Client: What is the target, and where does the binder sit?

Consultant: It is an asymmetrical bis(5'-nucleosyl)-tetraphosphatase from Bacilli. The site spans several strands, neighbouring loops and a helix, and our 64-residue minibinder lies against it with two helices. Every structure and change in binding here is computed, not measured.

Client: Here is the target sequence: MQVQEKSCGAVVYYTDHGENHYLLICHRNGGHWAFAKGHVEAGETEIETAQREIQEETGLNVTIDPRFRTSVSYSPSPGVQKEVVYFVALSDQLTVTQQIEEVTNVLWLPYSLALERLTYENDRDILTQAQQYLLTKEGE

And the starting binder: LNSDGVSEREKRGFARQIRRVYRLFRRARRAGEPEKAESLRRQVDLMRAVRDAYGLPPADDVDR

Predicted structure:
Amino acid sequence: MQVQEKSCGAVVYYTDHGENHYLLICHRNGGHWAFAKGHVEAGETEIETAQREIQEETGLNVTIDPRFRTSVSYSPSPGVQKEVVYFVALSDQLTVTQQIEEVTNVLWLPYSLALERLTYENDRDILTQAQQYLLTKEGE
Amino acid sequence: LNSDGVSEREKRGFARQIRRVYRLFRRARRAGEPEKAESLRRQVDLMRAVRDAYGLPPADDVDR
């Protein structure tokens, strides 16, 4: 029997002069750079989870765009299968507050620097997809 | 590390972003919000470290 875990989050961005800046988060444990995300709680939708986790980790009130939805699945340990769902989320604020103790650092970075800063290849792939989506959306 | 993959537009945008976060730090400090100010200070320091690691020019005169 395999344990199923699910988390939701988003690629949080801020737009300035037509350029997107992405929010990356470093957790104390592990020291890796990634997007804001967390476990789905009982009775939550994916969007509700993402909104709550972003608020809890960063203090930001974001606008989630559910038309961009991507996921990755992997086995973090024997007998466990995990899915992480990502949306994109617009912030009109730069002030990251109300950080939980497990978040040690945050960074706003432009695309090229964010791409290099992300620790895992899957997160870099997600950022590439998000950037392509956002550029196409702005051109429509 | 170098700036080969960082466009001139991205360099300018990042410099503006550093200045904005620095101004937010100063605002929090003046408002007597030490935990918020410390968090913003760490963000500025880390953004500057990233800028420096890629050999990007300083964001000019950020008040000390």
């Amino acid at each position: 029997m395999q344990v199923q875990e699910k988390s939701c989050g988003a690629v949080v961005y801020y737009t300035d002069h037509g350029e997107n800046h992405y929010l990356l988060i470093c957790h104390r444990n592990g020291g890796h750079w990634a997007f804001a995300k967390g476990h789905v709680e009982a009775g939550e939708t994916e969007i509700e989870t993402a909104q709550r986790e972003i608020q809890e980790e960063t203090g930001l009130n974001v606008t989630i765009d559910p038309r961009f939805r991507t996921s990755v699945s992997y086995s973090p340990s024997p007998g466990v299968q995990k899915e992480v769902v990502y949306f994109v989320a617009l912030s009109d604020q730069l002030t990251v507050t109300q950080q939980i103790e497990e978040v040690t650092n945050v960074l706003w970075l432009p695309y090229s620097l964010a791409l290099e800063r992300l620790t895992y290849e899957n997160d870099r792939d997600i950022l590439t997809q998000a950037q392509q989506y956002l550029l196409t959306k702005e051109g429509e | 590390l170098n700036s080969d993959g960082v466009s001139e537009r991205e360099k300018r945008g990042f410099a503006r972003q550093i200045r904005r976060v620095y101004r937010l730090f100063r605002r929090a400090r003046r408002a007597g919000e030490p935990e918020k100010a410390e968090s913003l200070r760490r963000q500025v320091d880390l953004m500057r470290a990233v800028r420096d690691a890629y050999g990007l020019p300083p964001a000019d005169d950020v008040d000390r």

Each design edits the running best, initially this binder. Give me a call on methionine in place of Glu10 with proline in place of Phe14: keep, cut or indifferent?

Consultant: Cut; predicted binding worsens greatly, with no reliable pose. In the binder's first helix, Glu10 hydrogen-bonds to target Ser112, and Phe14 rests against target Leu109, Pro110 and Leu113. Methionine cannot replace those bonds and proline disrupts helices, so either could be responsible.

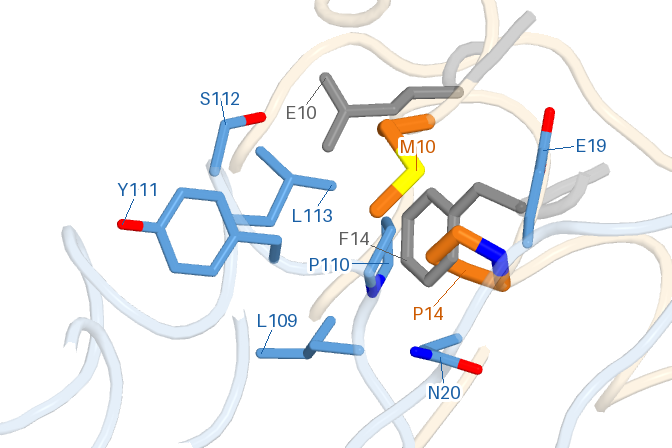
Methionine in place of Glu10 and proline in place of Phe14 near target Pro110 and Ser112, with old side chains gray, new ones orange and target residues blue. The close-ups each come from a single predicted structure, whose polar contacts are dashed; the text follows the consensus of the predictions, so the two can differ.

Client: Summarise the consequence of lysine in place of Gln43 with phenylalanine in place of Leu46.

Consultant: Greatly reduced binding is predicted, and placement becomes uncertain. In the second helix, Gln43 meets target Val106, while Leu46 fits against target Trp33, Asn105 and Leu107. A charge or a bulky ring may suit this largely nonpolar patch poorly.

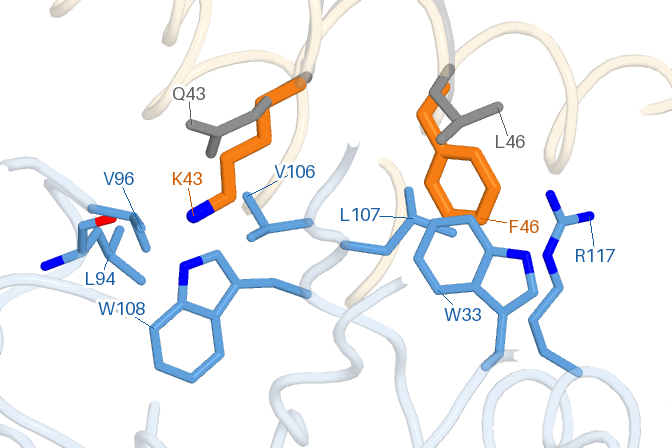
Lysine in place of Gln43 and phenylalanine in place of Leu46, overlaid on the earlier pose near target Trp33 and Val106.

Client: Is the binder worse than the running best with tyrosine in place of Glu10 and phenylalanine in place of Met47?

Consultant: Yes, it is predicted to bind far worse, without a dependable pose. Tyrosine removes the carboxylate beside target Ser112, and a rigid ring may not fit where flexible Met47 touches target Leu107.

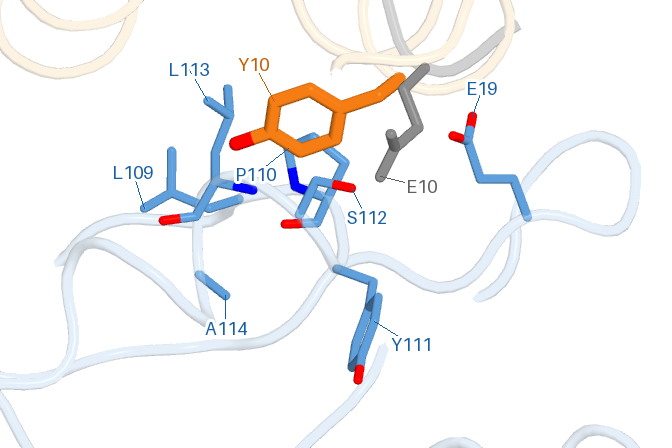
Tyrosine in place of Glu10, overlaid on the earlier pose near target Glu19 and Ser112.

Client: Does leucine in place of Gln17 with methionine in place of Arg42 make a weaker or stronger partner?

Consultant: Stronger, the prediction says, so this becomes the running best. Gln17 touches only target His21; leucine also reaches target Tyr14, Leu94 and Trp108. Met42 merely grazes the target, where arginine has no steady contact. Filling that hydrophobic patch is the likelier cause, though the edits come together.

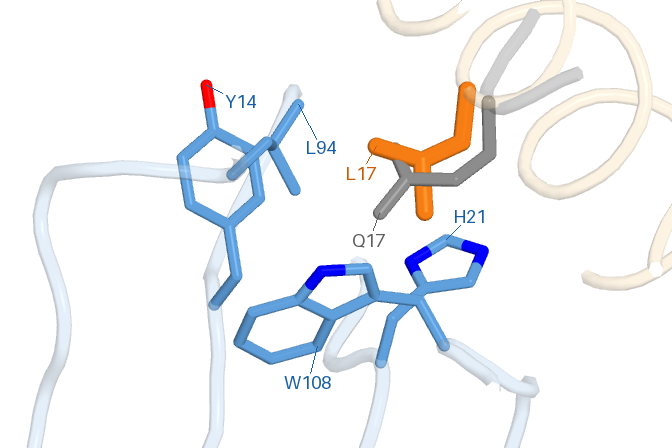
Leucine in place of Gln17 among target Tyr14, His21, Leu94 and Trp108.

Client: Keep or cut leucine in place of Glu10 with threonine in place of Leu17?

Consultant: Cut; modelled binding falls sharply. Leu10 touches target Pro110 and Leu113 but loses glutamate's hydrogen bonds to target Tyr111 and Ser112. Smaller, polar Thr17 only brushes target His21 and Trp108. Relieving Glu10's likely repulsion with target Glu19 apparently cannot compensate.

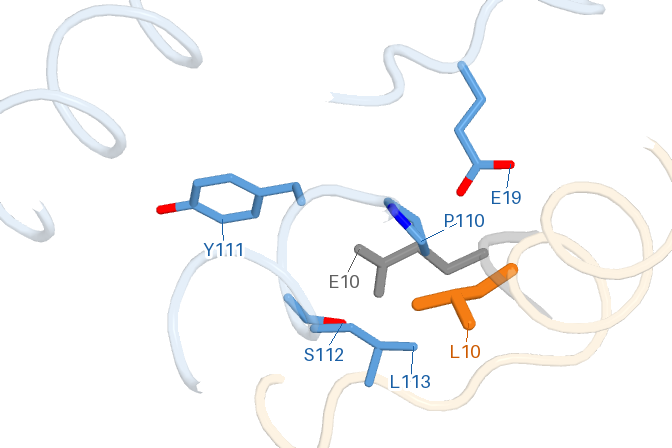
Leucine in place of Glu10 near target Pro110, Ser112 and Leu113.

Client: What follows from histidine in place of Arg20 with isoleucine in place of Leu46?

Consultant: Reduced predicted binding. His20 still touches target Leu94 but loses arginine's salt bridge to target Asp16. Isoleucine, branching nearer the backbone, misses target Trp33, and binder Val50 loses its contacts too. Both length and shape may matter.

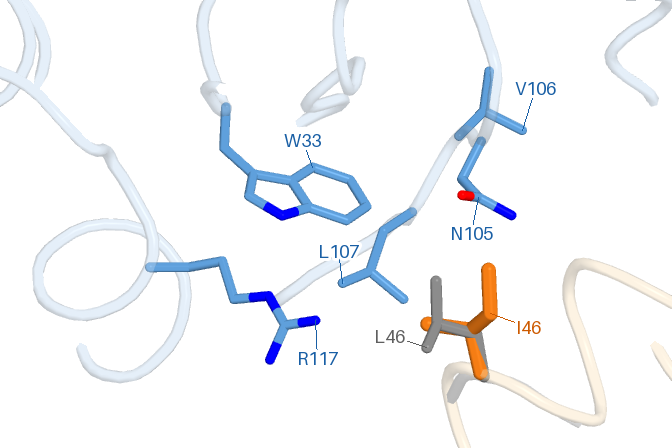
Isoleucine in place of Leu46 near target Trp33, Asn105 and Leu107.

Client: Is binding worse with alanine in place of both Gly13 and Ser39?

Consultant: No, it is predicted to be about the same, so the running best stands. Ala13 gains contact with target Glu19. Ala39 gives up serine's hydrogen bonds to target Val96 and Gln98, while binder Gln43 gains one to target Leu94's backbone, perhaps offsetting the loss.

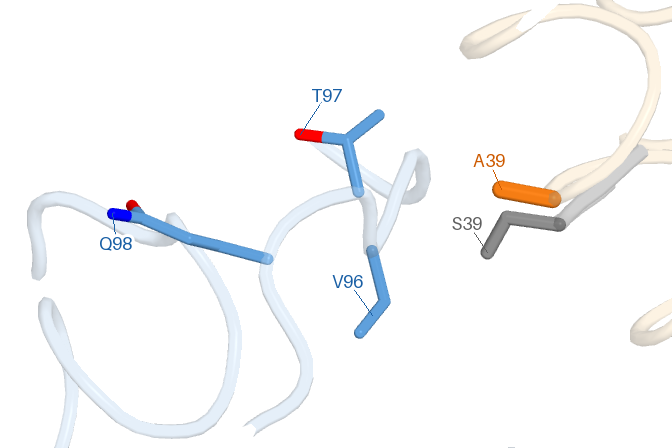
Alanine in place of Ser39 near target Val96 and Gln98.

Client: Weaker or stronger with phenylalanine in place of Val6 and leucine in place of Lys36?

Consultant: Weaker, the model suggests. Phe6, in the opening loop, keeps target Leu113 and adds Ser112, and Leu36 still meets target Thr95. However, binder Gly5 and Glu10 lose hydrogen bonds to target Ser112 and Tyr111 respectively. The ring may crowd that polar arrangement.

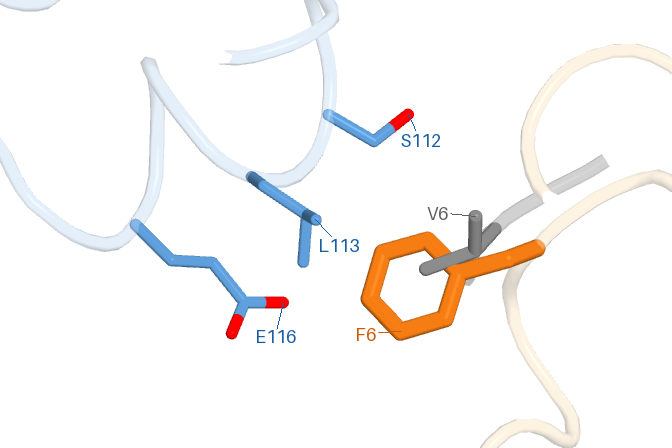
Phenylalanine in place of Val6 beside target Ser112 and Leu113.

Client: Your call on serine in place of Gly13 with asparagine in place of Lys36?

Consultant: Indifferent; predicted binding is flat, so neither carries forward. Ser13 hydrogen-bonds to target His21, which glycine scarcely reaches, while shorter Asn36 leaves target Thr95. The effects may cancel, or both may be minor.

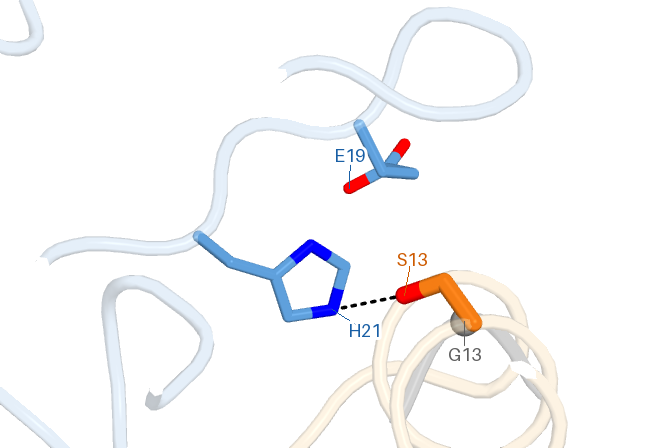
Serine in place of Gly13 beside target Glu19 and His21.

Client: Summarise glutamate in place of Arg9 with threonine in place of Pro34.

Consultant: Essentially unaltered binding is expected, and the running best stays. Arg9's salt bridge with target Glu19 gives way to neighbouring negative charges, while position 34 makes no lasting contact either way. That bridge seems dispensable, perhaps because water screens it.

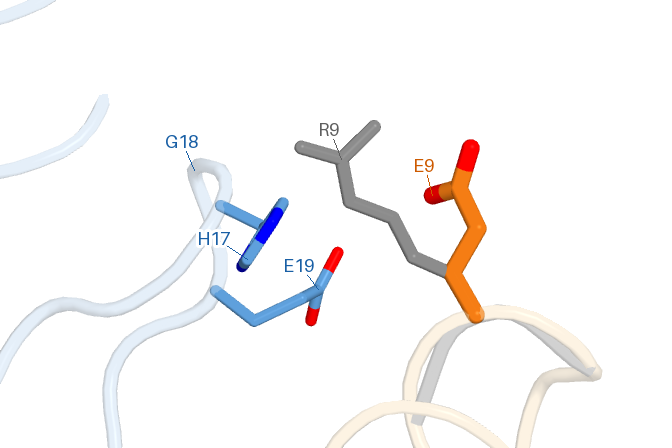
Glutamate in place of Arg9 near target His17, Gly18 and Glu19.

Client: Is the binder worse with alanine in place of Ser39 and leucine in place of Asp63?

Consultant: No, it is predicted to bind better and becomes the running best. Serine's hydrogen bonds go again, while binder Gln43 gains target Leu94's backbone and packing against Val96, and binder Met47 reaches target Trp108. Neither residue at 63, in the tail, holds the target. Since Ala39 alongside Ala13 leaves the prediction flat, the contacts do not fully explain this gain.

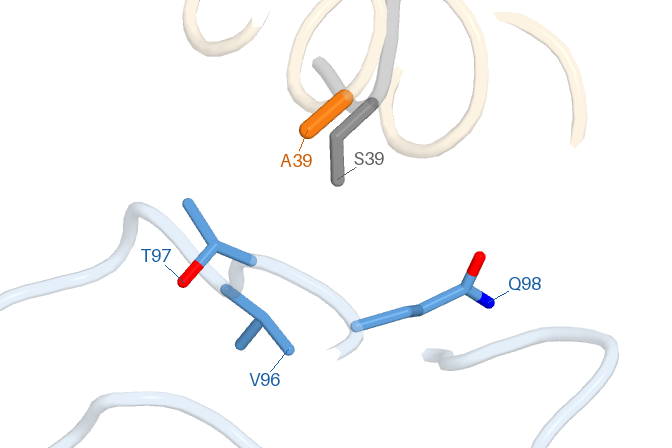
Alanine in place of Ser39 beside target Val96, Thr97 and Gln98.

Client: Is it a weaker or stronger partner with leucine in place of Phe14 and isoleucine in place of Leu17?

Consultant: Weaker, by prediction. Leu14 retains target Pro110 but loses Leu109 and Leu113, and Ile17 trades target Trp108 for Asp16. Both remain hydrophobic, so size and shape probably matter as well.

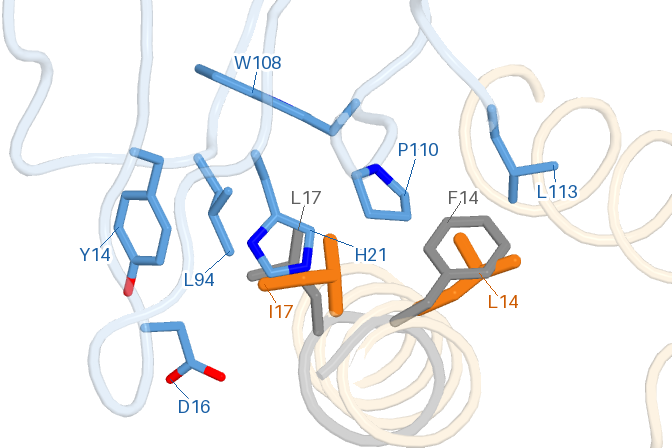
Leucine in place of Phe14 and isoleucine in place of Leu17 near target Trp108, Pro110 and Leu113.

Client: Keep or cut valine in place of Gln43 with glutamine in place of Leu46?

Consultant: Cut; computed binding worsens greatly and the binder sits differently. Neither new residue holds the target steadily. Valine cannot reproduce Gln43's hydrogen bonds to the backbone of target Leu94 and Val96, and polar glutamine probably suits the target's Trp33 and Leu107 patch poorly.

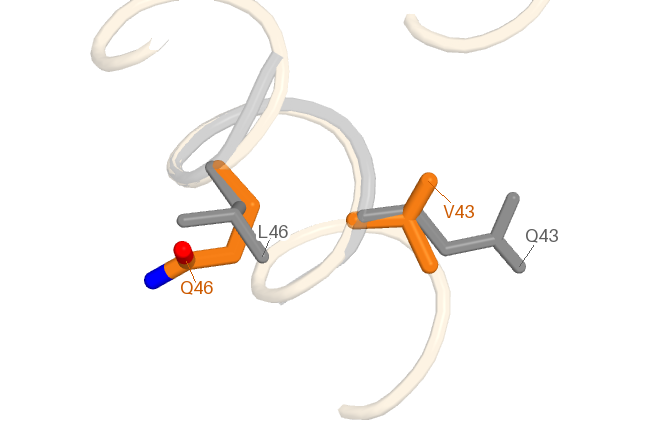
Valine in place of Gln43 and glutamine in place of Leu46, with the old binder overlaid on the new pose and no target residue near enough to draw.

Client: What is the consequence of arginine in place of Leu17 with glutamate in place of Leu24?

Consultant: Greatly reduced binding in the model, with no trustworthy placement. Both leucines cover target Leu94, and Leu17 also meets the surrounding aromatic rings. Burying charges there is probably costly.

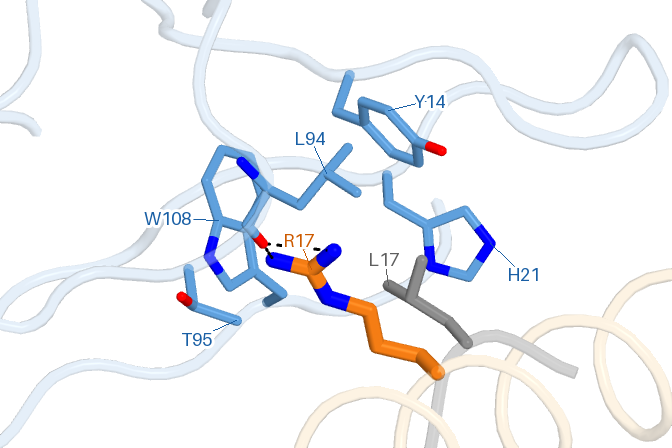
Arginine in place of Leu17 near target Tyr14, Leu94 and Trp108.

Client: Does the binder fare worse with glutamate in place of Asp4 and arginine in place of Glu8?

Consultant: No, predicted binding is about the same, and neither is adopted. Neither position steadily touches the target before or after, which may explain why even a charge reversal passes.

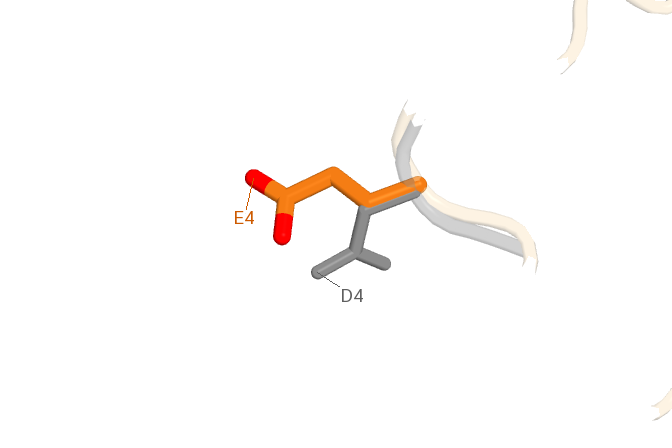
Glutamate in place of Asp4, with no target residue near enough to draw.

Client: Weaker or stronger with alanine in place of Val50 and methionine in place of Leu56?

Consultant: Weaker, it appears from the model. Val50 nestles against target Leu107 and Leu109; alanine hardly reaches the surface, and binder Leu46 loses target Trp33 and Leu107. Position 56 gives up only a glancing contact with target Leu113, so the smaller residue at 50 is the likelier cause.

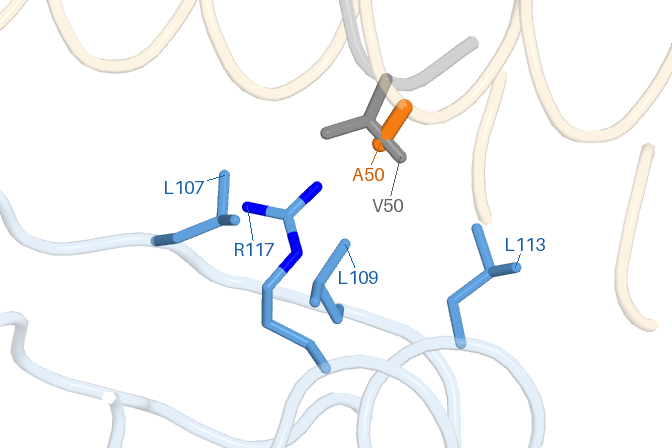
Alanine in place of Val50 near target Leu107 and Leu109.

Client: Your call on isoleucine in place of Gln43 with tryptophan in place of Met47?

Consultant: Cut; predicted binding drops steeply, and no convincing pose emerges. Isoleucine lacks the amide that bonds to the target backbone, and tryptophan may be too bulky where Met47 meets target Trp108.

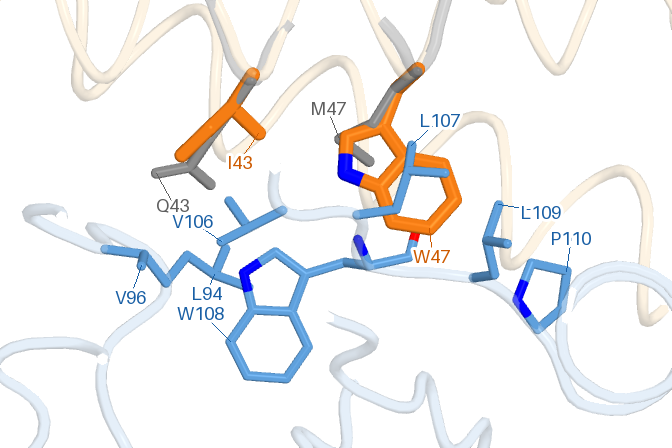
Isoleucine in place of Gln43 and tryptophan in place of Met47, overlaid on the earlier pose near target Val96 and Trp108.

Client: Summarise valine in place of Leu46 with isoleucine in place of Met47.

Consultant: Much reduced predicted binding. Val46 keeps target Asn105 and Leu107 but misses Trp33, while Ile47 loses target Trp108 and only skims Leu107. These side chains probably lack reach, and their branching is less favourable in a helix.

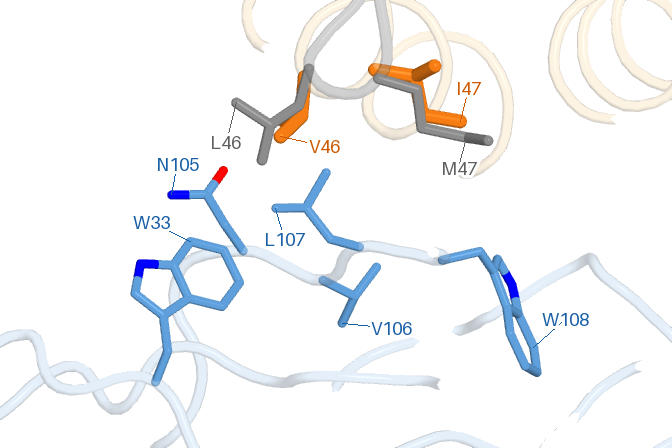
Valine in place of Leu46 and isoleucine in place of Met47 near target Trp33, Leu107 and Trp108.

Client: Is binding worse with phenylalanine in place of Leu40 and leucine in place of Val50?

Consultant: Yes, far worse in the prediction. Phe40 still meets target Thr95, but Leu50 keeps only target Leu109, losing Leu107. Binder Leu17 and Val21 also lose target Tyr14 and Leu94 respectively, suggesting that added bulk unsettles the fit of both helices.

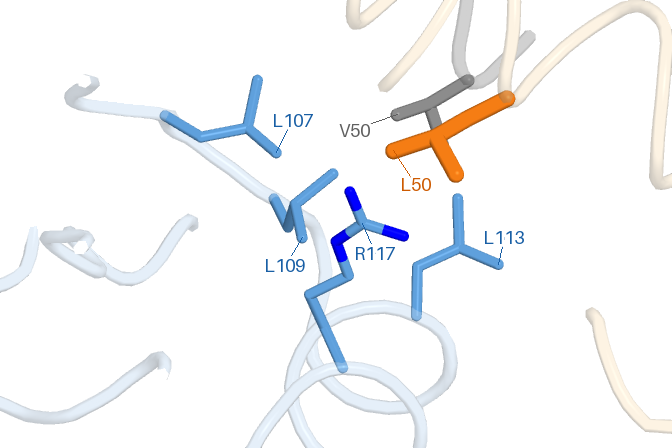
Leucine in place of Val50 near target Leu107 and Leu109.

Client: Which design is best overall?

Consultant: The one with leucine in place of Gln17, alanine in place of Ser39, methionine in place of Arg42 and leucine in place of Asp63. It is predicted to bind far better than the start, with a confidently modelled interface.

Its sequence is: LNSDGVSEREKRGFARLIRRVYRLFRRARRAGEPEKAEALRMQVDLMRAVRDAYGLPPADDVLR

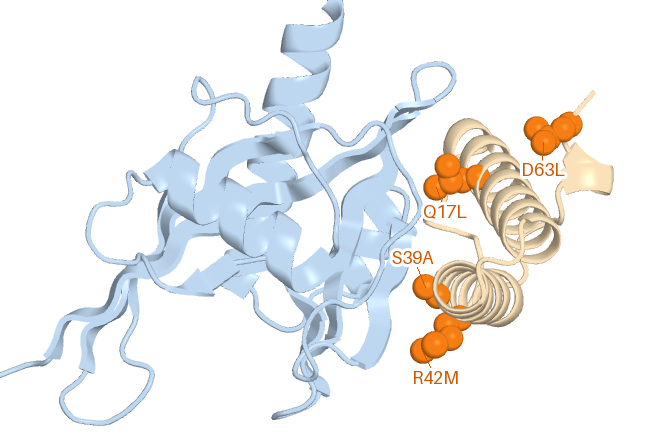
The final complex, with the target pale blue, the binder pale orange and side chains differing from the start as orange spheres.

Client: So what does this target want from a binder?

Consultant: The predictions favor closely fitted hydrophobic side chains, though paired edits leave individual contributions uncertain. On the binder's first helix, that means phenylalanine at 14 against target Leu109, Pro110 and Leu113, and leucine at 17 among target Tyr14, His21, Leu94 and Trp108. On the second, it means leucine at 46 reaching target Trp33, flexible methionine at 47 against target Trp108, and valine at 50 spanning target Leu107 and Leu109.

They also favor keeping the binder's polar anchors: Glu10 for target Tyr111 and Ser112, Gln43 for the backbone of target Leu94 and Val96, and probably Arg20 for target Asp16. Binder positions 4, 8, 9, 13 and 34 look more tolerant. The predictions argue against charges in the hydrophobic patches, proline within the first helix, extra bulk at snug positions, and swapping leucine at 17 or 46 for side chains that branch near the backbone.